Side-chain changes in a minibinder against methylglyoxal synthase

The target was methylglyoxal synthase from Pseudoalteromonas translucida.

Target sequence: MDQKIQSLPAKKNIALVAHDGKKAALKLWCIKHLNALSEHTLYATGTTGHLINKTTGLDVIQLLSGPMGGDQQLGAKIAEHEIHMLVFFWDPLASQPHDPDVKALLRLAAVWNIPVACNEVSADMLLSSPLMNVELERTLPDYEKYLATRQIDI

Starting binder sequence: SISFEELFERIRRSPRARRKLRAVARLLGVPGFDEKMRRTFRALDRGNMAEVPTEMAAVFAIGKRFILN

All structures and outcomes reported here were predicted by a structural model and, though plausible, were not verified by experiment.

1. The first mutant carried arginine in place of Leu27, methionine in place of Phe60 and valine in place of Ala61. On the target, Leu27 had touched Met1 and Tyr143, Ala61 had touched Ala76 and Glu80, and Phe60 had no regular partner. Predicted binding was essentially unchanged, and the starting design remained the incumbent. The mutant could not be placed reliably, so its contacts were unknown.

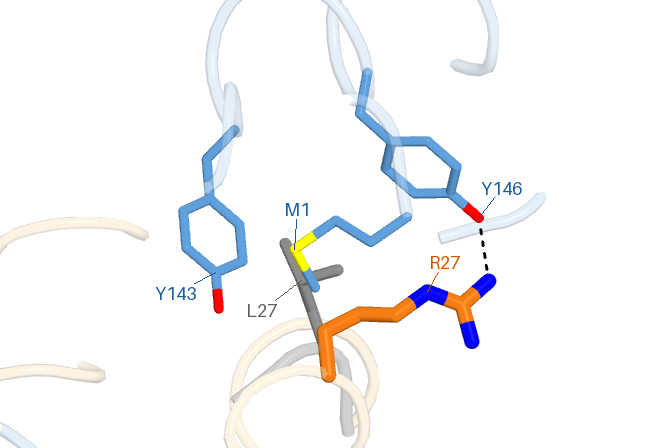
Arginine (orange) in place of Leu27 (gray), with target Met1, Tyr143 and Tyr146 (blue). Throughout, dashed lines are the polar contacts of just the one model drawn; the discussion ignores those that don't recur across predictions.

2. Arginine in place of Leu27 was next paired with isoleucine in place of Met49, a loop residue lying against target Gly69 and Gln72. Neither gain nor loss was predicted, and the incumbent stood. Again the pose was too uncertain to interpret.

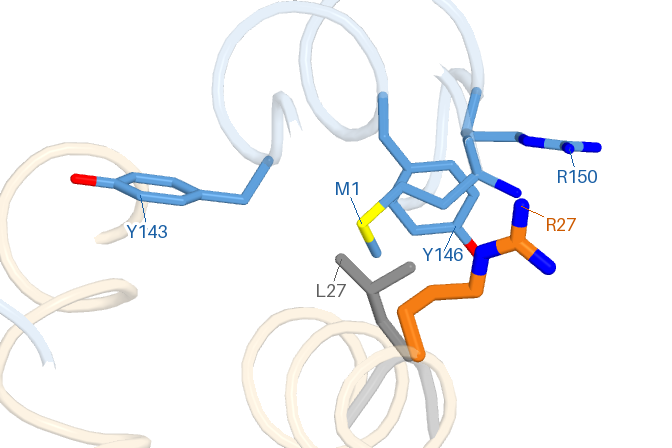
Arginine in place of Leu27, with target Met1, Tyr143, Tyr146 and Arg150.

3. This mutant had alanine in place of Leu27, serine in place of Asn48 and valine in place of Thr54. Asn48 had grazed target Pro67, while Thr54, in helix 4, had met target Asp71 and Ala104. The mutant was expected to be a stronger binder and became the incumbent. Val54 additionally reached target Gln72, Asp101 and Leu105, Ala27 lay against target Tyr143 and Tyr146, and Ser48 made no lasting contact. Exchanging threonine's hydroxyl for a methyl may have suited a partly hydrophobic site, although that change was not isolated.

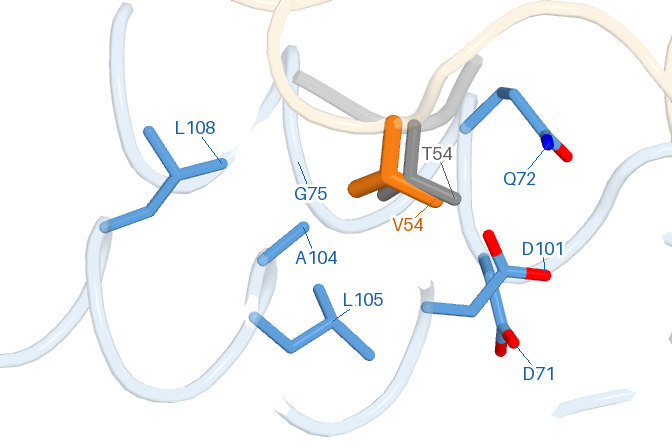
Valine in place of Thr54, with target residues including Asp71, Ala104 and Leu105.

4. Lysine in place of Val54 came with tyrosine in place of both Ala58 and Phe66. Val54 had occupied the site just described, Ala58 had touched target Leu108, and Phe66 target Leu147 and Gln151. A large predicted loss followed, and the changes were dropped. No dependable pose emerged, but burying a charge and crowding helix 4 were plausible causes.

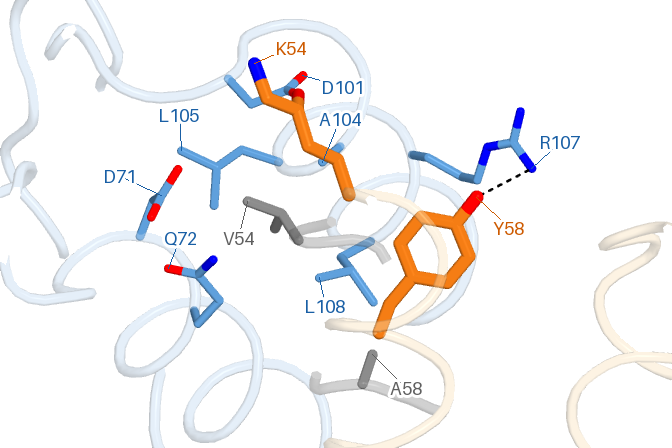
Lysine in place of Val54 and tyrosine in place of Ala58, with target residues including Asp71 and Leu108.

5. The changes were leucine in place of Ile11, proline in place of Met49 and leucine in place of Val54. Ile11 had lacked a steady partner, whereas the other two had both touched target Gln72. The set was predicted to diminish binding and was discarded. Leu11 remained unengaged, Pro49 met target Met68, and Leu54 retained target Asp71, Ala104 and Leu105. Neither Pro49 nor Leu54 reached Gln72, which may have contributed.

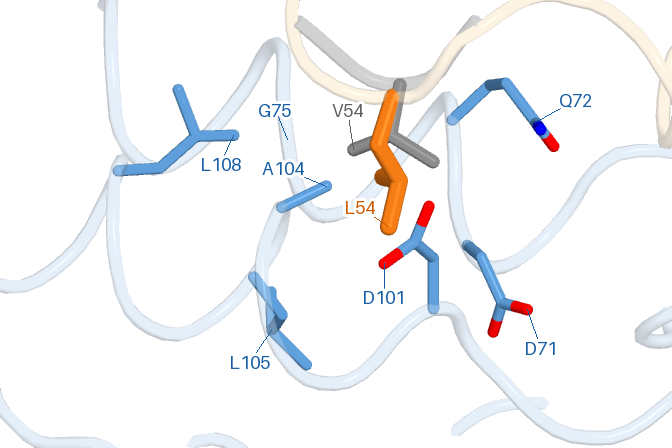
Leucine in place of Val54, with target residues including Asp71, Gln72 and Leu105.

6. Leucine in place of Val30, a loop residue without regular target contact, accompanied isoleucine in place of Met49, which adjoined target Gly69 and Gln72. The predicted gain was large, and both changes were carried forward. Leu30 reached target Arg107, Ile49 held Gln72, and binder Phe4 settled against target Gln72, Gln73 and Ala76. Recruiting helix 1 through Phe4 may have helped, but Ile49 had appeared in the neutral second mutant and could not be credited alone.

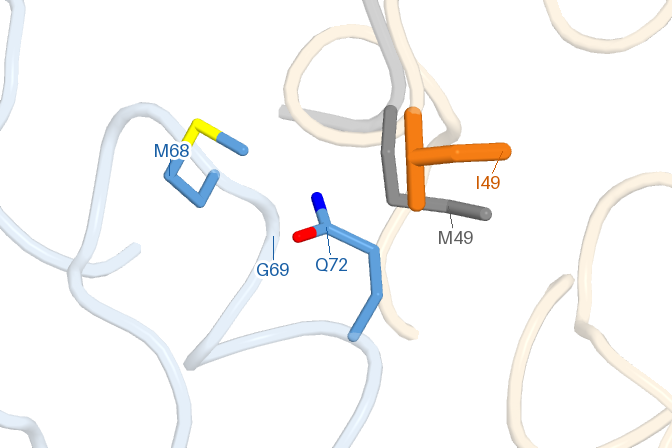
Isoleucine in place of Met49, with target Met68, Gly69 and Gln72.

7. Glutamate in place of Ala27, phenylalanine in place of Ile49 and valine in place of Ala58 altered residues touching target Tyr146, Gln72 and Leu108, respectively. Expected to be a much weaker binder, this mutant was set aside. Glu27 hydrogen-bonded to the backbone of target Met1, Phe49 added target Leu64 and Gly69, and Val58 added target Gly75 and Trp112. Binder Phe4 lost its contacts, however, suggesting that the larger side chains disturbed the overall fit.

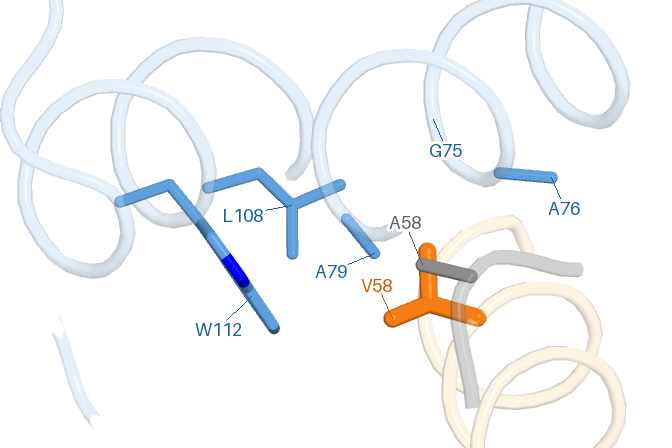
Valine in place of Ala58, with target residues including Gly75, Leu108 and Trp112.

8. Arginine in place of Ala23, which touched target Ile152 from helix 2, was combined with methionine in place of the unengaged Phe60. The pair was predicted to boost binding greatly, giving a new incumbent. Arg23 still touched Ile152 and Met60 found no steady partner, so local contacts did not explain the gain. Elsewhere, binder Glu5 met target Leu64, binder Leu28 met target Tyr143, and the backbone of binder Ala27 hydrogen-bonded to target Tyr146, suggesting an indirect effect.

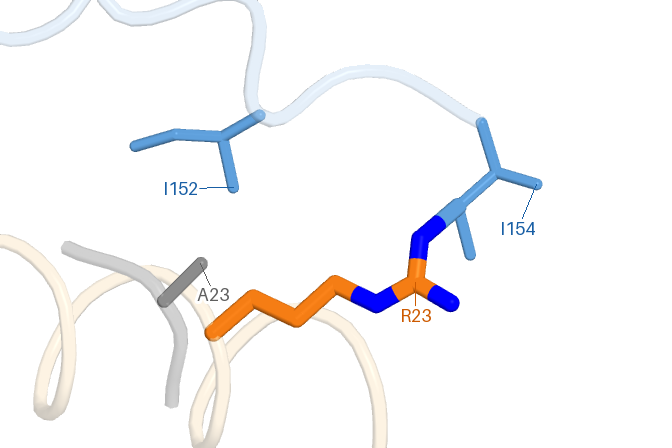
Arginine in place of Ala23, with target Ile152 and Ile154 and the old binder superimposed on the new pose.

9. This mutant had arginine in place of Glu5 and leucine in place of Ile62. Glu5 had touched target Leu64 and hydrogen-bonded to Gln73, while Ile62 had nestled among target Ala79, Trp112 and Tyr143. Predicted binding fell sharply, and the incumbent was retained. Arg5 had no stable contact and Leu62 touched only target Leu147. Either the charge reversal or the altered branching beside the aromatic rings could have been responsible.

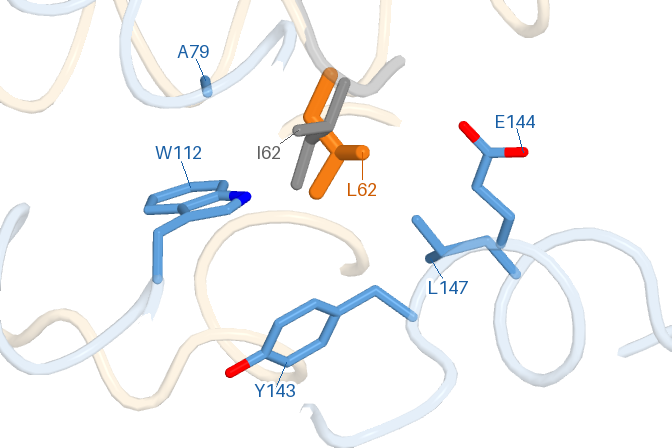
Leucine in place of Ile62, with target residues including Trp112, Tyr143 and Leu147.

10. Tyrosine in place of Ala58, which faced target Leu108 and Trp112, joined leucine in place of Ile62, another neighbour of Trp112. The result was a large predicted loss, and neither was kept. The binder shifted, leaving Tyr58 against Trp112 and Leu62 against target Tyr143, while binder Phe4 and Glu5 lost contacts. The tyrosine ring probably needed more room than the site offered.

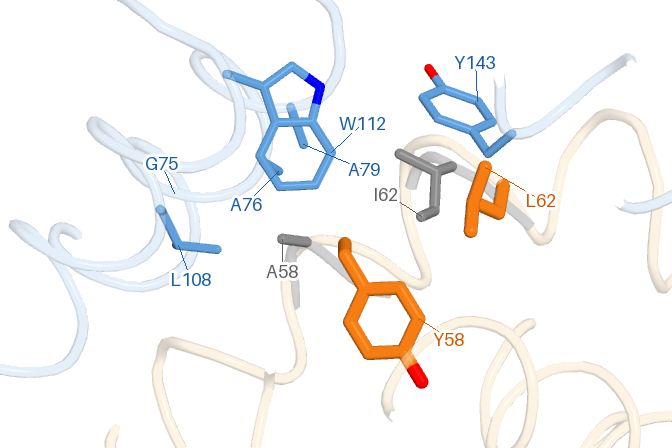
Tyrosine in place of Ala58 and leucine in place of Ile62, with target residues including Leu108, Trp112 and Tyr143.

11. Glutamine in place of Ile49 was tested with tyrosine in place of Gly63. Ile49 had rested on target Gly69 and Gln72, and Gly63 had only brushed target Leu147. These changes were predicted to diminish binding severely and were rejected. The binder moved, and neither new residue held the target. Lost hydrophobic contact in the loop or added bulk in helix 4 may have dislodged it.

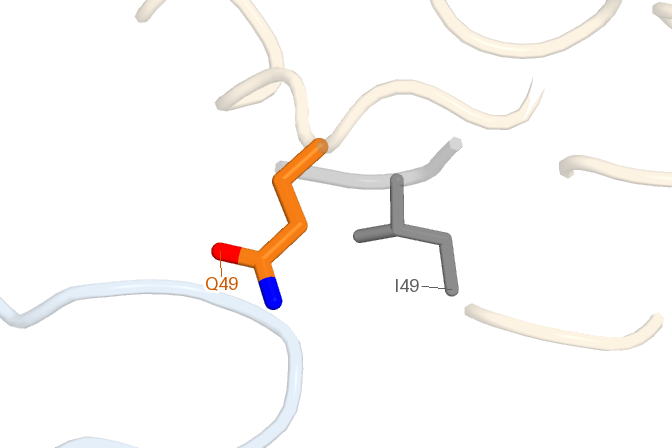
Glutamine in place of Ile49, with the old binder superimposed on the new pose and no target residue near enough to draw.

12. Arginine in place of Ala27, whose backbone bonded to target Tyr146, came with glutamate in place of Asp34, an unengaged residue of helix 3. The mutant was expected to be a far weaker binder, so the incumbent stayed. Its placement was uncertain, leaving no contacts to explain the loss.

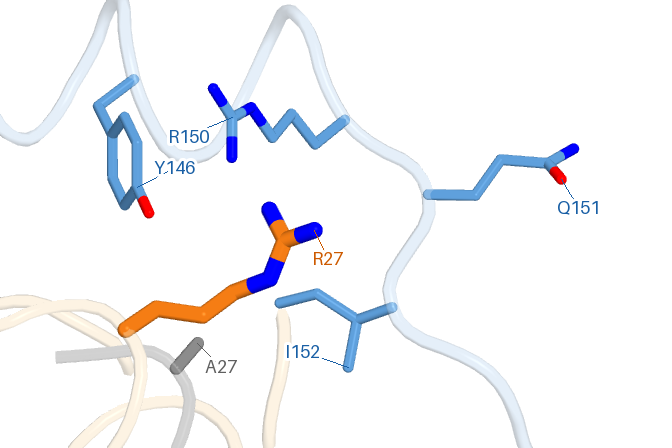
Arginine in place of Ala27, with target Tyr146, Arg150, Gln151 and Ile152.

13. The next mutant carried leucine in place of Phe4, asparagine in place of Ala58 and lysine in place of Phe66. On the target, Phe4 had touched Gln72 and Ala76, Ala58 had touched Leu108 and Trp112, and Phe66 had touched Ile152. Binding was predicted to be about the same, and the incumbent held. Leu4 preserved phenylalanine's contacts, Asn58 hydrogen-bonded to target Trp112 and the Gly75 backbone, and Lys66 formed a salt bridge with target Asp153. Asparagine's hydrogen bonds may have offset its extra size.

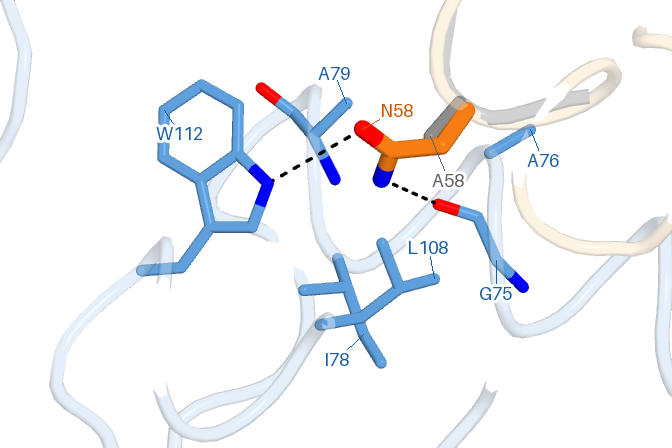
Asparagine in place of Ala58, with target residues including Gly75, Leu108 and Trp112.

14. Histidine in place of Glu5, the partner of target Leu64 and Gln73, accompanied threonine in place of Glu55. Glu55 had touched target Ala104 and formed a salt bridge with Arg107, near the like-charged Asp101. A predicted loss left the incumbent standing. His5 was unengaged and Thr55 kept only Ala104, so the lost polar pairings apparently outweighed any relief from repulsion.

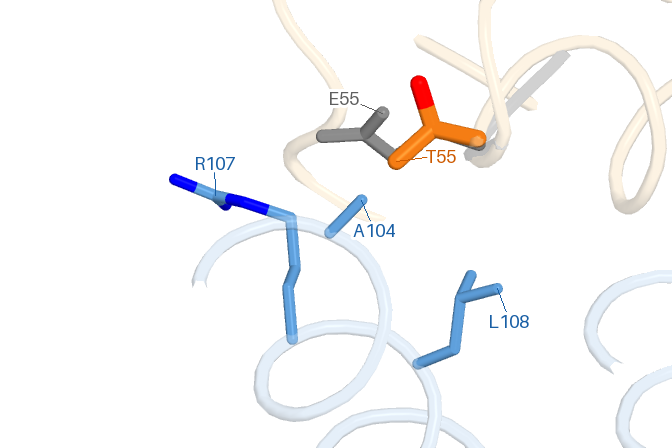
Threonine in place of Glu55, with target Ala104, Arg107 and Leu108.

15. Threonine in place of Phe4, which covered target Gln72 and Ala76, was paired with asparagine in place of Ala50, beside target Pro67 and Met68. The predicted loss was large, and both were discarded. Asn50 retained Pro67 and a backbone hydrogen bond to Gln72 but lost Met68. Thr4 made no steady contact, perhaps being too short and polar.

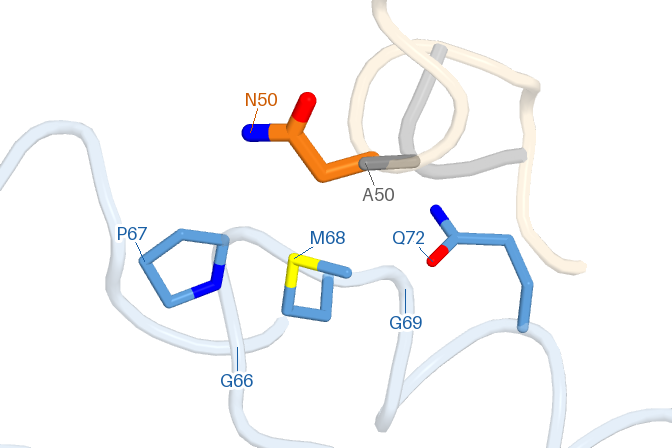
Asparagine in place of Ala50, with target residues including Pro67, Met68 and Gln72.

16. Glutamine in place of Phe4 and methionine in place of Ala57 each altered a neighbour of target Gln72. Together they were predicted to diminish binding greatly and were not adopted. Met57 still touched Gln72 in a displaced pose, but Gln4 was unengaged. Polarity at position 4 or crowding at 57 may have unseated the binder.

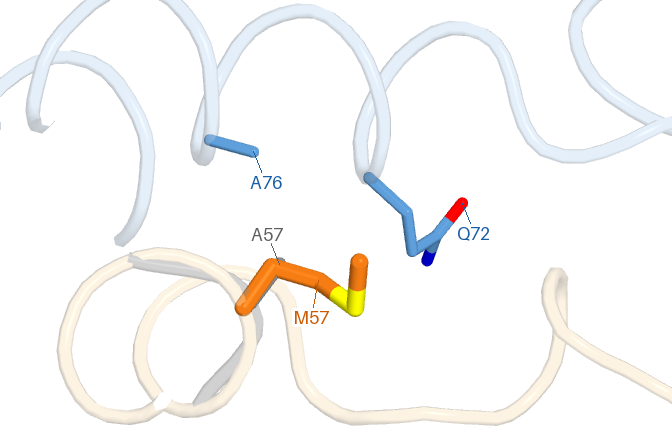
Methionine in place of Ala57, with target Gln72 and Ala76.

17. Glutamate in place of Ala27, beside target Tyr146, was combined with valine in place of Ala61, beside target Ala76 and Glu80. The mutant was expected to be a much weaker binder and was dropped. Glu27 touched target Met1 and Tyr146, and Val61 added target Ala79, but binder Phe4 and Glu5 lost contacts. Both positions had been changed in the neutral first mutant, so the cost may have depended on helix 1 being engaged.

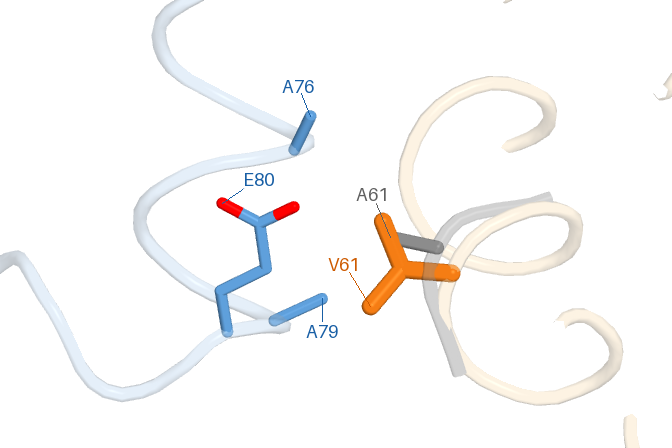
Valine in place of Ala61, with target Ala76, Ala79 and Glu80.

The best design was the eighth mutant, expected to be a far stronger binder than the starting design, with a confidently predicted interface. It had acquired Arg23, Ala27, Leu30, Ser48, Ile49, Val54 and Met60.

Final binder sequence: SISFEELFERIRRSPRARRKLRRVARALGLPGFDEKMRRTFRALDRGSIAEVPVEMAAVMAIGKRFILN

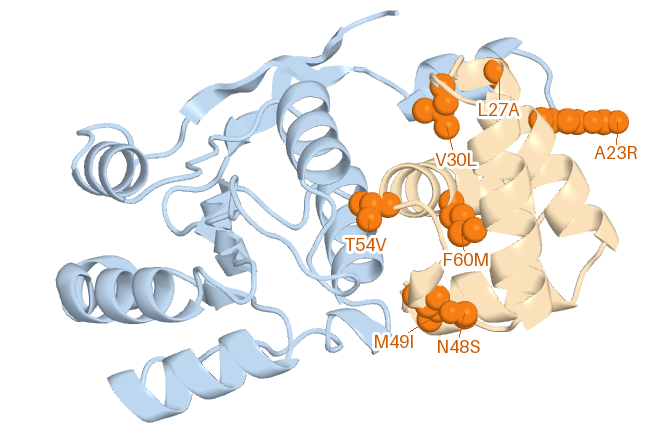
The final complex, with the target pale blue, the binder pale orange and the changed side chains as orange spheres.

Since changes always came in groups, preferences at single positions remained inferences. The predictions favored enclosing target Gln72 with a sizeable hydrophobic residue at binder position 4 (phenylalanine or leucine), isoleucine at 49, alanine at 57 and backbone hydrogen bonds from 50 and 52. Along helix 4, they favored valine at 54, alanine at 61, isoleucine at 62 against target Trp112 and Tyr143, and alanine or a hydrogen-bonding asparagine at 58. In helix 2, a small Ala27 and hydrophobic Val24 and Leu28 met the target's Tyr143 to Leu147 stretch.

The favored polar pairings joined binder Glu5 to target Gln73 and binder Glu55 to target Arg107, while the unvaried binder Lys64 and Arg65 bridged to target Glu80 and Glu144. The predictions disfavored combinations with polar residues at 4 or 49, leucine or lysine at 54, valine or tyrosine at 58, leucine at 62, or long charged residues in place of Ala27. Extra local contacts did not compensate when helix 1 lost its modelled hold on the target.